# Reviewing a nanobody against a Rhizobium meliloti NTF2 family protein

A phenylalanine on a beta strand stands out in this site on the nuclear transport factor 2 family protein from Rhizobium meliloti, amid isoleucines, alanines and charged residues. All structures here were predicted, and the binding outcomes were computed from them, not measured.

Target sequence: MTRTLDGWRIVHEHNDADIYAATYLPEAVLIFPGIGRIDVDTAVEAIRGENAAGRHWAEVSFSAETAVEVAAGTCLLAYHADARWNDQPTAEAVDCLTVYVKRDGRWRVAAHQQTASA

Starting nanobody: DVQLVESGGGLVQPGGSLRLSCAASGFTFSSYVMGWFRQAPGKEREFIGAIGGKGGNTYYAVSEKGRFTISRDNSKNTLYLQMNSLRPEDTAVYYCAAAKSLLGFRQPGGDSYWGQGTLVTVSS

Co-folded model of the target and the binder:
């Protein structure tokens, strides 16, 4: 669980679309506030655009983590994320639910949803 | 200095078509992701879709049913939305937006620029 959250931070801090694509299942469901549902290919392209613009997360922290294995090879992780872009003065706060499935001996993301925190 | 000005809104009958335009100035248009959003009365703003600057890849909301087409003309600094088979529930103010990446639209008003909107009314 912690290594997966570190992977999320590394992807965003280094704008590494290849790590993102390796972590997410191609069929994964992604939901973002203000945008709604997008697929993994769209998210990878968005990260590439951020990298080309020189944008990355400057600070990322996770809190209030709760992990639940609901079935063999299926885990839900609920957490709070505070993240600040390198070109913004203030952090964004989101509450997250991420679903992990074990596929071919590796934990992969099957779903990720963000909700804007007040 | 940055300006996004939507035009082409108006009254149209159900089943009709309408093309919206968004004229952009004050930034390097071709380096920005351009997006269309709408807000119906009493509802939250809804993402319609976006188009990348270079190569022109399009990204539509999953809920989009294929009636709308996004395009851009970088030589004219103009974004377009072609709307077909319009229905009364498409009545909304339509907004043009610009961001450095698609995910820049996640928090409206942050690192994104927005137009004033153009009203589209679909009614018989």
């Amino acid at each position: 669980m912690t290594r997966t959250l570190d992977g999320w931070r590394i992807v965003h801090e280094h704008n590494d679309a290849d790590i993102y694509a390796a972590t997410y299942l191609p069929e994964a469901v992604l939901i973002f506030p203000g945008i709604g549902r997008i697929d993994v290919d769209t998210a990878v392209e968005a990260i590439r655009g951020e990298n080309a613009a020189g944008r990355h997360w400057a600070e990322v922290s996770f809190s209030a983590e709760t992990a639940v294995e609901v079935a063999a090879g299926t885990c839900l992780l609920a957490y709070h994320a505070d993240a600040r872009w390198n070109d913004q003065p203030t952090a964004e706060a989101v509450d997250c639910l991420t679903v992990y499935v074990k596929r071919d001996g590796r934990w992969r993301v099957a779903a990720h949803q963000q909700t804007a925190s007040a | 200095d940055v300006q996004l000005v939507e035009s082409g809104g108006g009254l149209v009958q159900p089943g009709g078509s309408l093309r919206l335009s968004c004229a952009a100035s004050g930034f390097t248009f071709s380096s920005y992701v351009m997006g269309w959003f709408r807000q119906a009365p009493g509802k939250e703003r809804e993402f319609i879709g976006a188009i990348g600057g270079k190569g022109g890849n399009t990204y539509y909301a999953v809920s989009e049913k294929g009636r709308f087409t996004i395009s851009r003309d970088n030589s004219k600094n103009t974004l377009y939305l072609q709307m077909n088979s319009l229905r009364p529930e498409d009545t909304a103010v339509y907004y043009c937006a610009a961001a450095k990446s698609l995910l820049g639209f996640r928090q409206p008003g942050g690192d994104s620029y927005w137009g004033q909107g153009t009203l589209v009314t679909v009614s018989s």

Numbering runs sequentially along each chain, without an antibody scheme. Each round mutated the working design, meaning the best binder so far.

## Round 1: Y59->D

Put simply, Y59->D was predicted to make the binder stick far less tightly. This CDR2 tyrosine had rested against the target's helical T42 and E45, and the variant could not be placed reliably. Losing the ring and putting an acid near E45 may both have hurt. Y59 stayed.

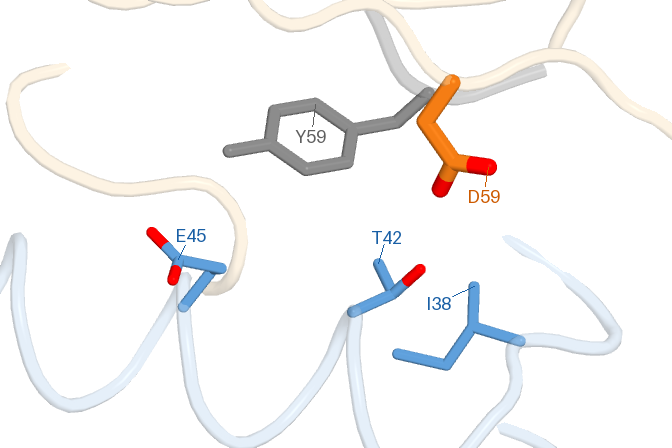
Y59->D laid onto the earlier pose, with the old side chain gray, the new one orange, and target I38, T42 and E45 blue. Dashes in these pictures mark polar contacts in a single prediction; the description keeps to bonds found in a majority of the models.

## Round 2: P108->G

The P108->G variant was expected to bind more tightly than the working design. The CDR3 proline had made no consistent contact, and glycine only grazed target A116, but neighboring binder Q107 gained packing against target P33. A more flexible backbone perhaps let the loop settle. G108 was carried forward.

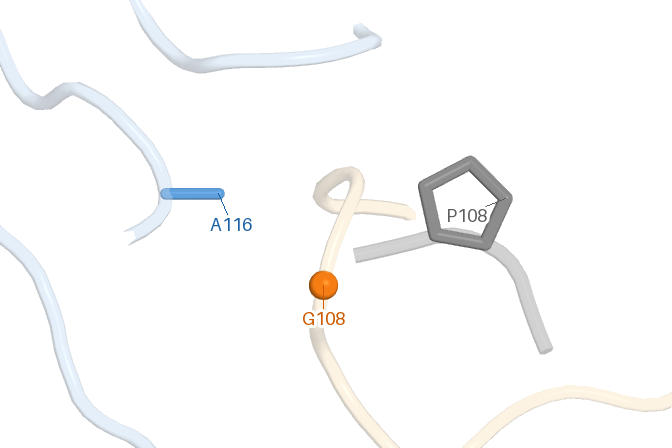
P108->G beside target A116, with the old binder laid onto the new pose.

## Round 3: K100->R, L103->F, R106->I

Judged against the working design, K100->R, L103->F and R106->I in CDR3 conferred diminished predicted binding. Binder L103 had packed only against target F32, while F103 also reached I35, I38, A43, A46 and I47. However, I106 lost the arginine's salt bridge to target E92 and hydrogen bond to Q114, and R100 merely brushed target R55, where lysine had packed. Binder F105 also left target I35. These losses plausibly outweighed the new packing, and the set was dropped.

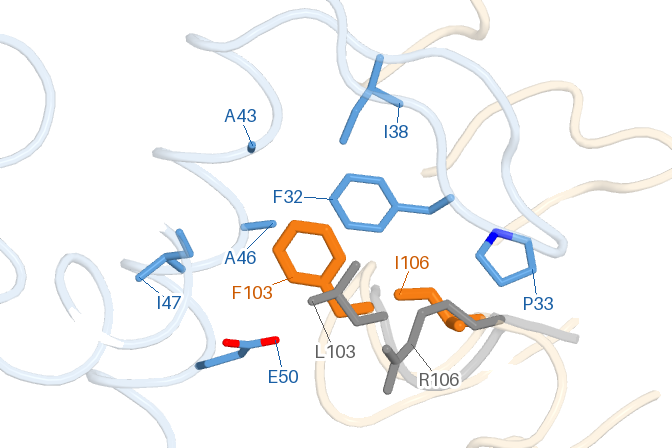
R106->I and L103->F among target F32, P33, I38, A43, A46 and I47.

## Round 4: S101->N

The CDR3 mutation S101->N weakened modelled binding. Asparagine kept serine's hydrogen bonds to target E50 and R55 and added packing against R55 and W85, so the contacts did not explain the decline. Serine remained.

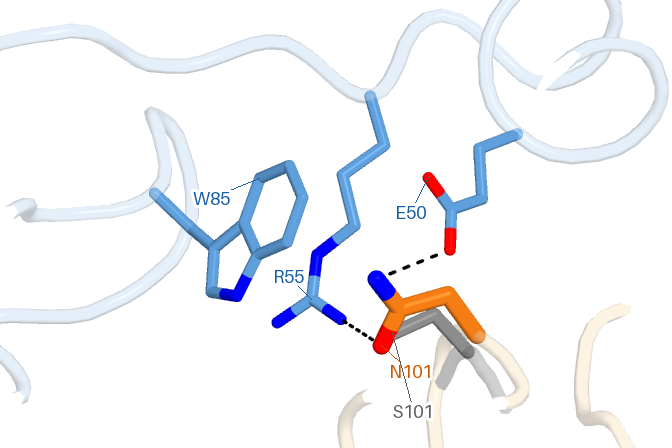
S101->N with target E50, R55 and W85.

## Round 5: L103->Y, R106->W, Q107->W

For the variant combining L103->Y, R106->W and Q107->W, predicted affinity declined sharply, and no dependable binding mode emerged. The original CDR3 residues had covered target F32, P33 and I35, with a backbone hydrogen bond from binder Q107 to P33. The bulky rings may have crowded this patch, and tryptophan could not replace the salt bridge to target E92. None was kept.

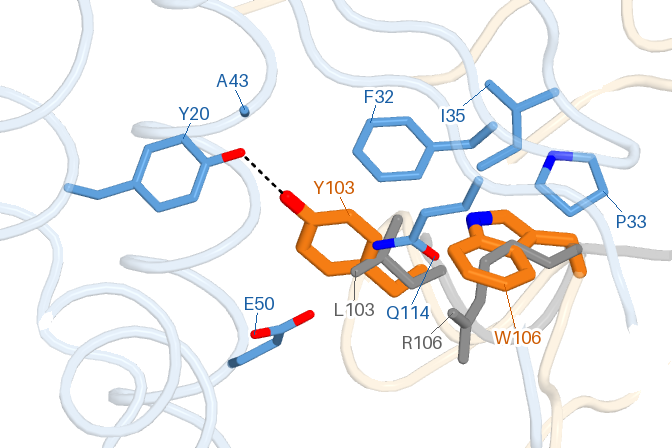
R106->W and L103->Y near target Y20, F32, P33, I35 and Q114.

## Round 6: Y59->G, F105->R, G110->R

With Y59->G, F105->R and G110->R, computed binding suffered badly, leaving the binder's position uncertain. The mutations removed the CDR2 ring from target T42 and E45, replaced a CDR3 ring on hydrophobic target I35 with a charge, and added bulk near target Q88. Any of these could have been responsible, and all were discarded.

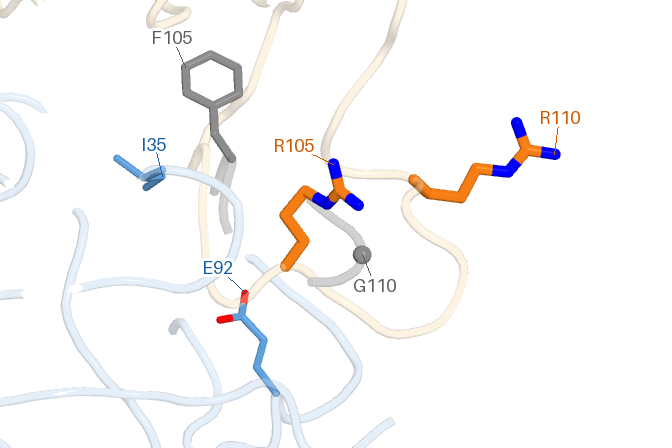
F105->R and G110->R laid onto the earlier pose, with target I35 and E92.

## Round 7: N57->H, S101->Y, L103->F

In short, N57->H, S101->Y and L103->F were predicted to make the binder stick far more tightly. In CDR2, H57 leaned on target E45, which asparagine had only skimmed. Y101 traded serine's hydrogen bonds for packing across target E50, A53 and R55, while F103 reached beyond target F32 to I35, I38, A43 and A46. Binder V62 gained contact with target D39, though binder D111 lost its salt bridge to target R55.

Broader burial by the rings probably helped, but no mutation could be credited alone. All three entered the working design.

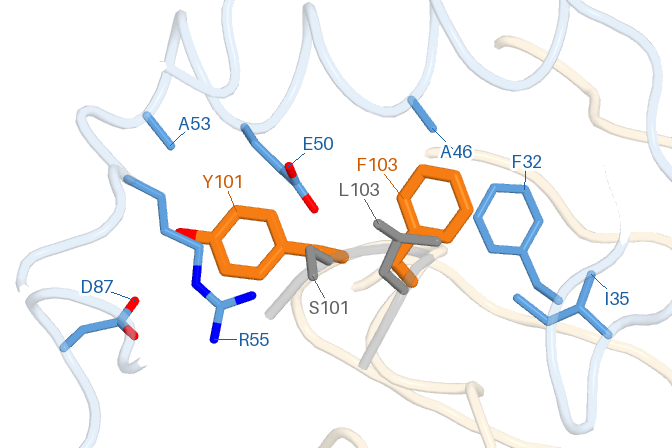
L103->F and S101->Y with target F32, I35, A46, E50, A53 and R55.

## Round 8: H57->N, F103->L, D111->E

The variant with H57->N, F103->L and D111->E was expected to bind far more weakly than the working design. Leucine retained only target F32 and A46, N57 scarcely met target E45, and binder Y59 and V62 lost packing on target A46 and D39, respectively. In CDR3, E111 formed a salt bridge with target R55 and a hydrogen bond with W85, but lay near the like-charged E92. These bonds apparently could not offset the lost packing, and the set was rejected.

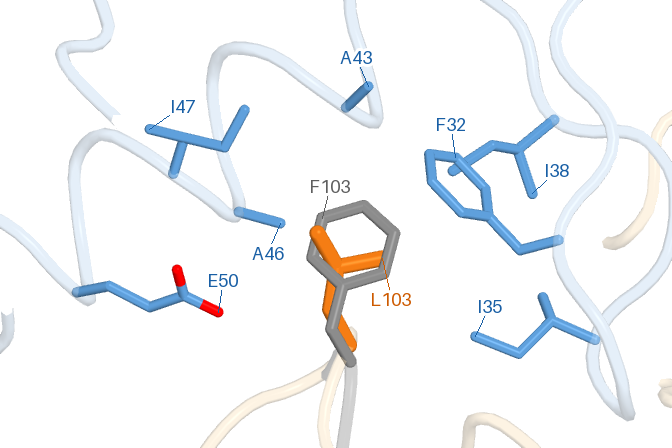
F103->L among target F32, I35, I38, A43, A46 and I47.

## Round 9: Y101->R

Against the working design, Y101->R conferred greatly diminished predicted binding. Arginine formed a salt bridge with target E50, but gave up tyrosine's packing on A53 and R55 and brought a positive charge close to the latter. A neutral ring seemed better suited to this patch of mixed charges. Y101 stayed.

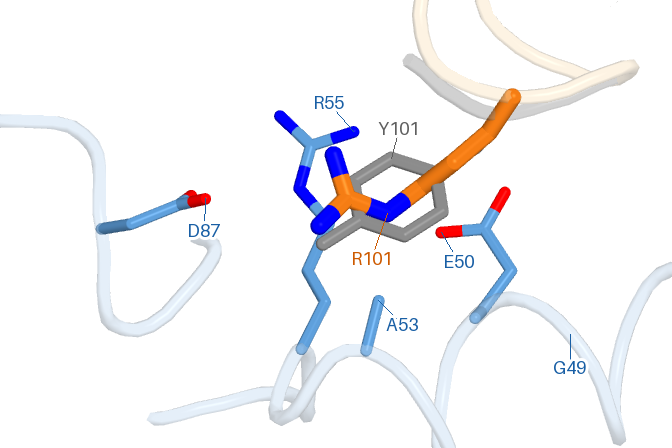
Y101->R with target G49, E50, A53, R55 and D87.

## Round 10: G52->S

The CDR2 mutation G52->S left modelled binding about as it was. Neither residue engaged the target consistently, and binder H57 lost its packing on target E45 at little apparent cost. The working design kept glycine.

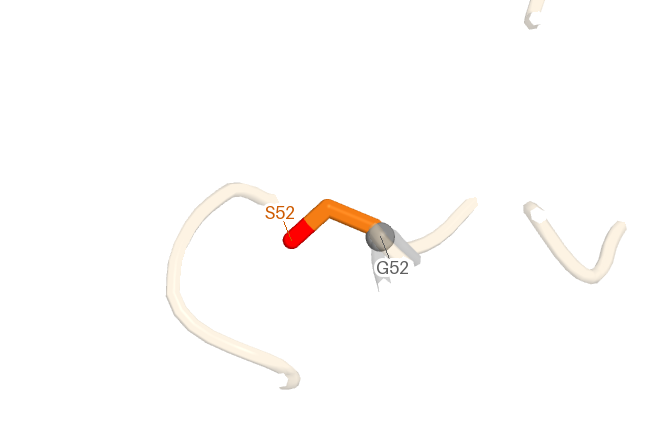
G52->S, with no target residue close enough to draw.

## Round 11: L102->Y

For the L102->Y variant, predicted affinity fell steeply, and no trustworthy pose was found. This CDR3 leucine had sat against A46 on the target's helix, where there may have been too little room for a longer, rigid side chain. Leucine was retained.

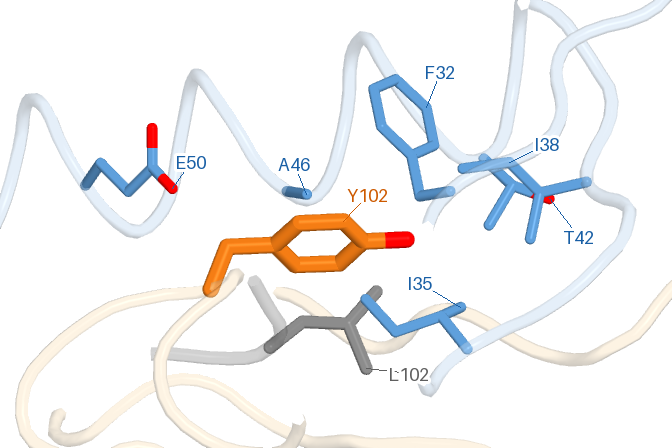
L102->Y near target F32, I35, I38, T42, A46 and E50.

## Round 12: G104->D

As for G104->D, computed binding improved. The CDR3 glycine had lacked a stable partner, whereas aspartate formed a salt bridge with target R55. Binder F103 also gained contact with target I47, suggesting that the charge pair helped seat the loop. D104 joined the working design.

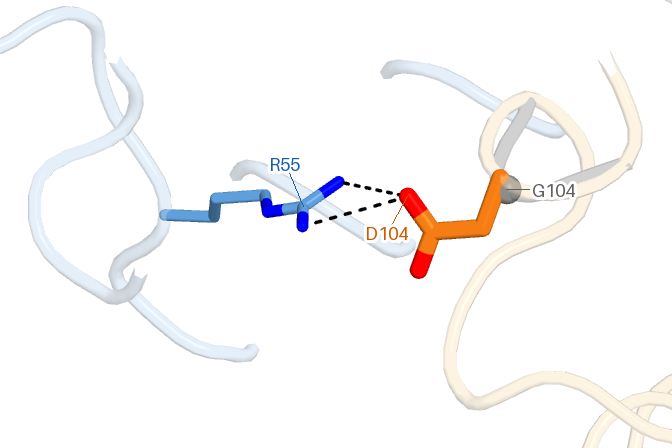
G104->D beside target R55.

## Round 13: Y101->S, F103->I, R106->K

Put simply, Y101->S, F103->I and R106->K were predicted to loosen the binder's hold greatly, and its placement became unreliable. The set removed the rings lying on target R55 and F32. Lysine kept the charge that paired with target E92, but perhaps lacked the reach to bond with Q114 as well. The effects could not be separated, and nothing was adopted.

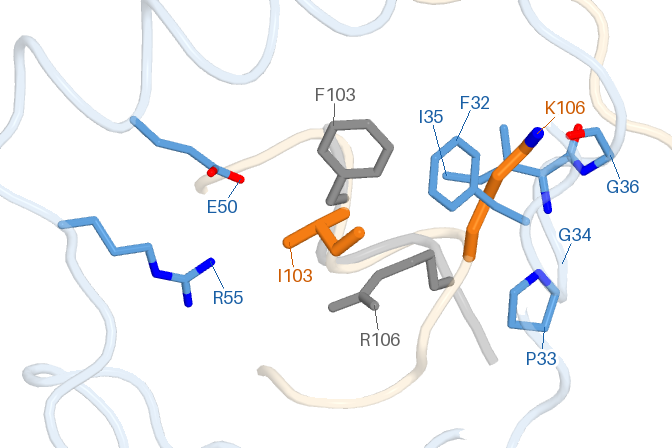
F103->I and R106->K laid onto the earlier pose, with target F32, P33, I35, E50 and R55.

## Round 14: Y101->E

The Y101->E variant was expected to bind much more weakly than the working design, and it found no convincing pose. Glutamate removed the ring spanning target E50, A53 and R55, and repulsion from E50 may have outweighed any attraction to R55. Tyrosine was kept.

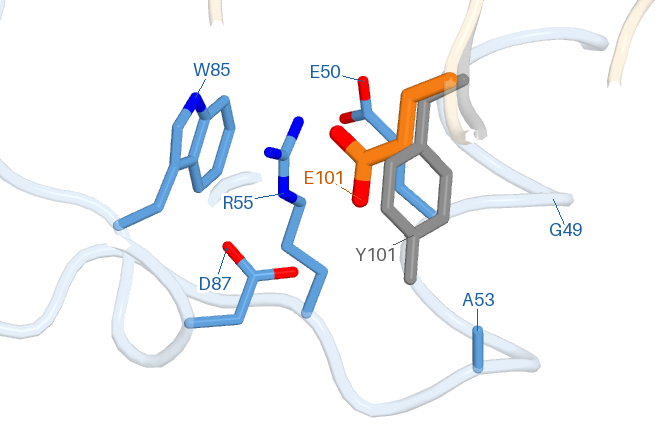
Y101->E laid onto the earlier pose, with target E50, A53, R55, W85 and D87.

## Round 15: D104->L

Judged against the working design, D104->L conferred much poorer predicted binding, with no well-defined complex. Leucine could not maintain the salt bridge to target R55. Since glycine had been tolerated here, hydrophobic bulk probably added a penalty of its own. D104 stayed.

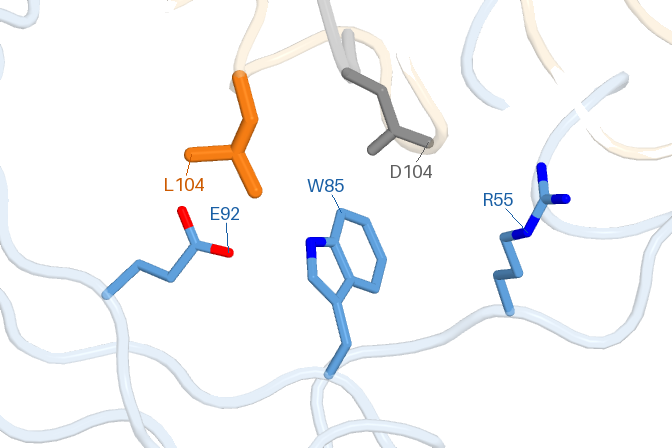
D104->L with target R55, W85 and E92.

## The resulting design and the target's preferences

The best design came from round 12, carrying N57->H, S101->Y, L103->F, G104->D and P108->G. It was predicted to bind far better than the starting nanobody, with a confidently modelled interface.

Final sequence: DVQLVESGGGLVQPGGSLRLSCAASGFTFSSYVMGWFRQAPGKEREFIGAIGGKGGHTYYAVSEKGRFTISRDNSKNTLYLQMNSLRPEDTAVYYCAAAKYLFDFRQGGGDSYWGQGTLVTVSS

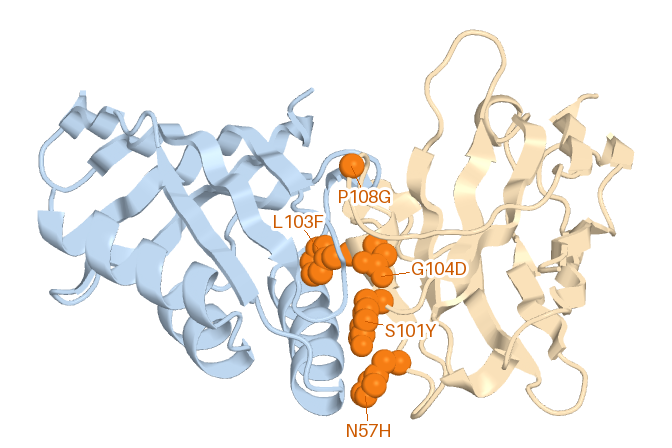
The final complex, with the target pale blue, the binder pale orange, and side chains that differ from the start as orange spheres.

The predictions favored an interface led by CDR3: phenylalanine at 103 in the hydrophobic patch around target F32, a neutral aromatic at 101 across target E50, A53 and R55, and aspartate at 104 paired with R55. They also favored flexible glycine at 108, beside the backbone bond from binder Q107 to target P33, and arginine at 106, reaching target E92 and Q114. The evidence for positions 103 and 106 came only from combined mutations.

Around that core, binder Y59 and L102 lay on the target's helix, and binder F47 and F105 covered target I35. Framework V62 and K65, never mutated, engaged target R37 and D39, respectively.

The predictions argued against an acid at binder position 59, either charge at 101, a large ring at 102, hydrophobic bulk at 104, and loading 103, 106 and 107 with large aromatics together. A new salt bridge was favored when it came with the aromatic packing intact, and disfavored in variants that gave that packing up.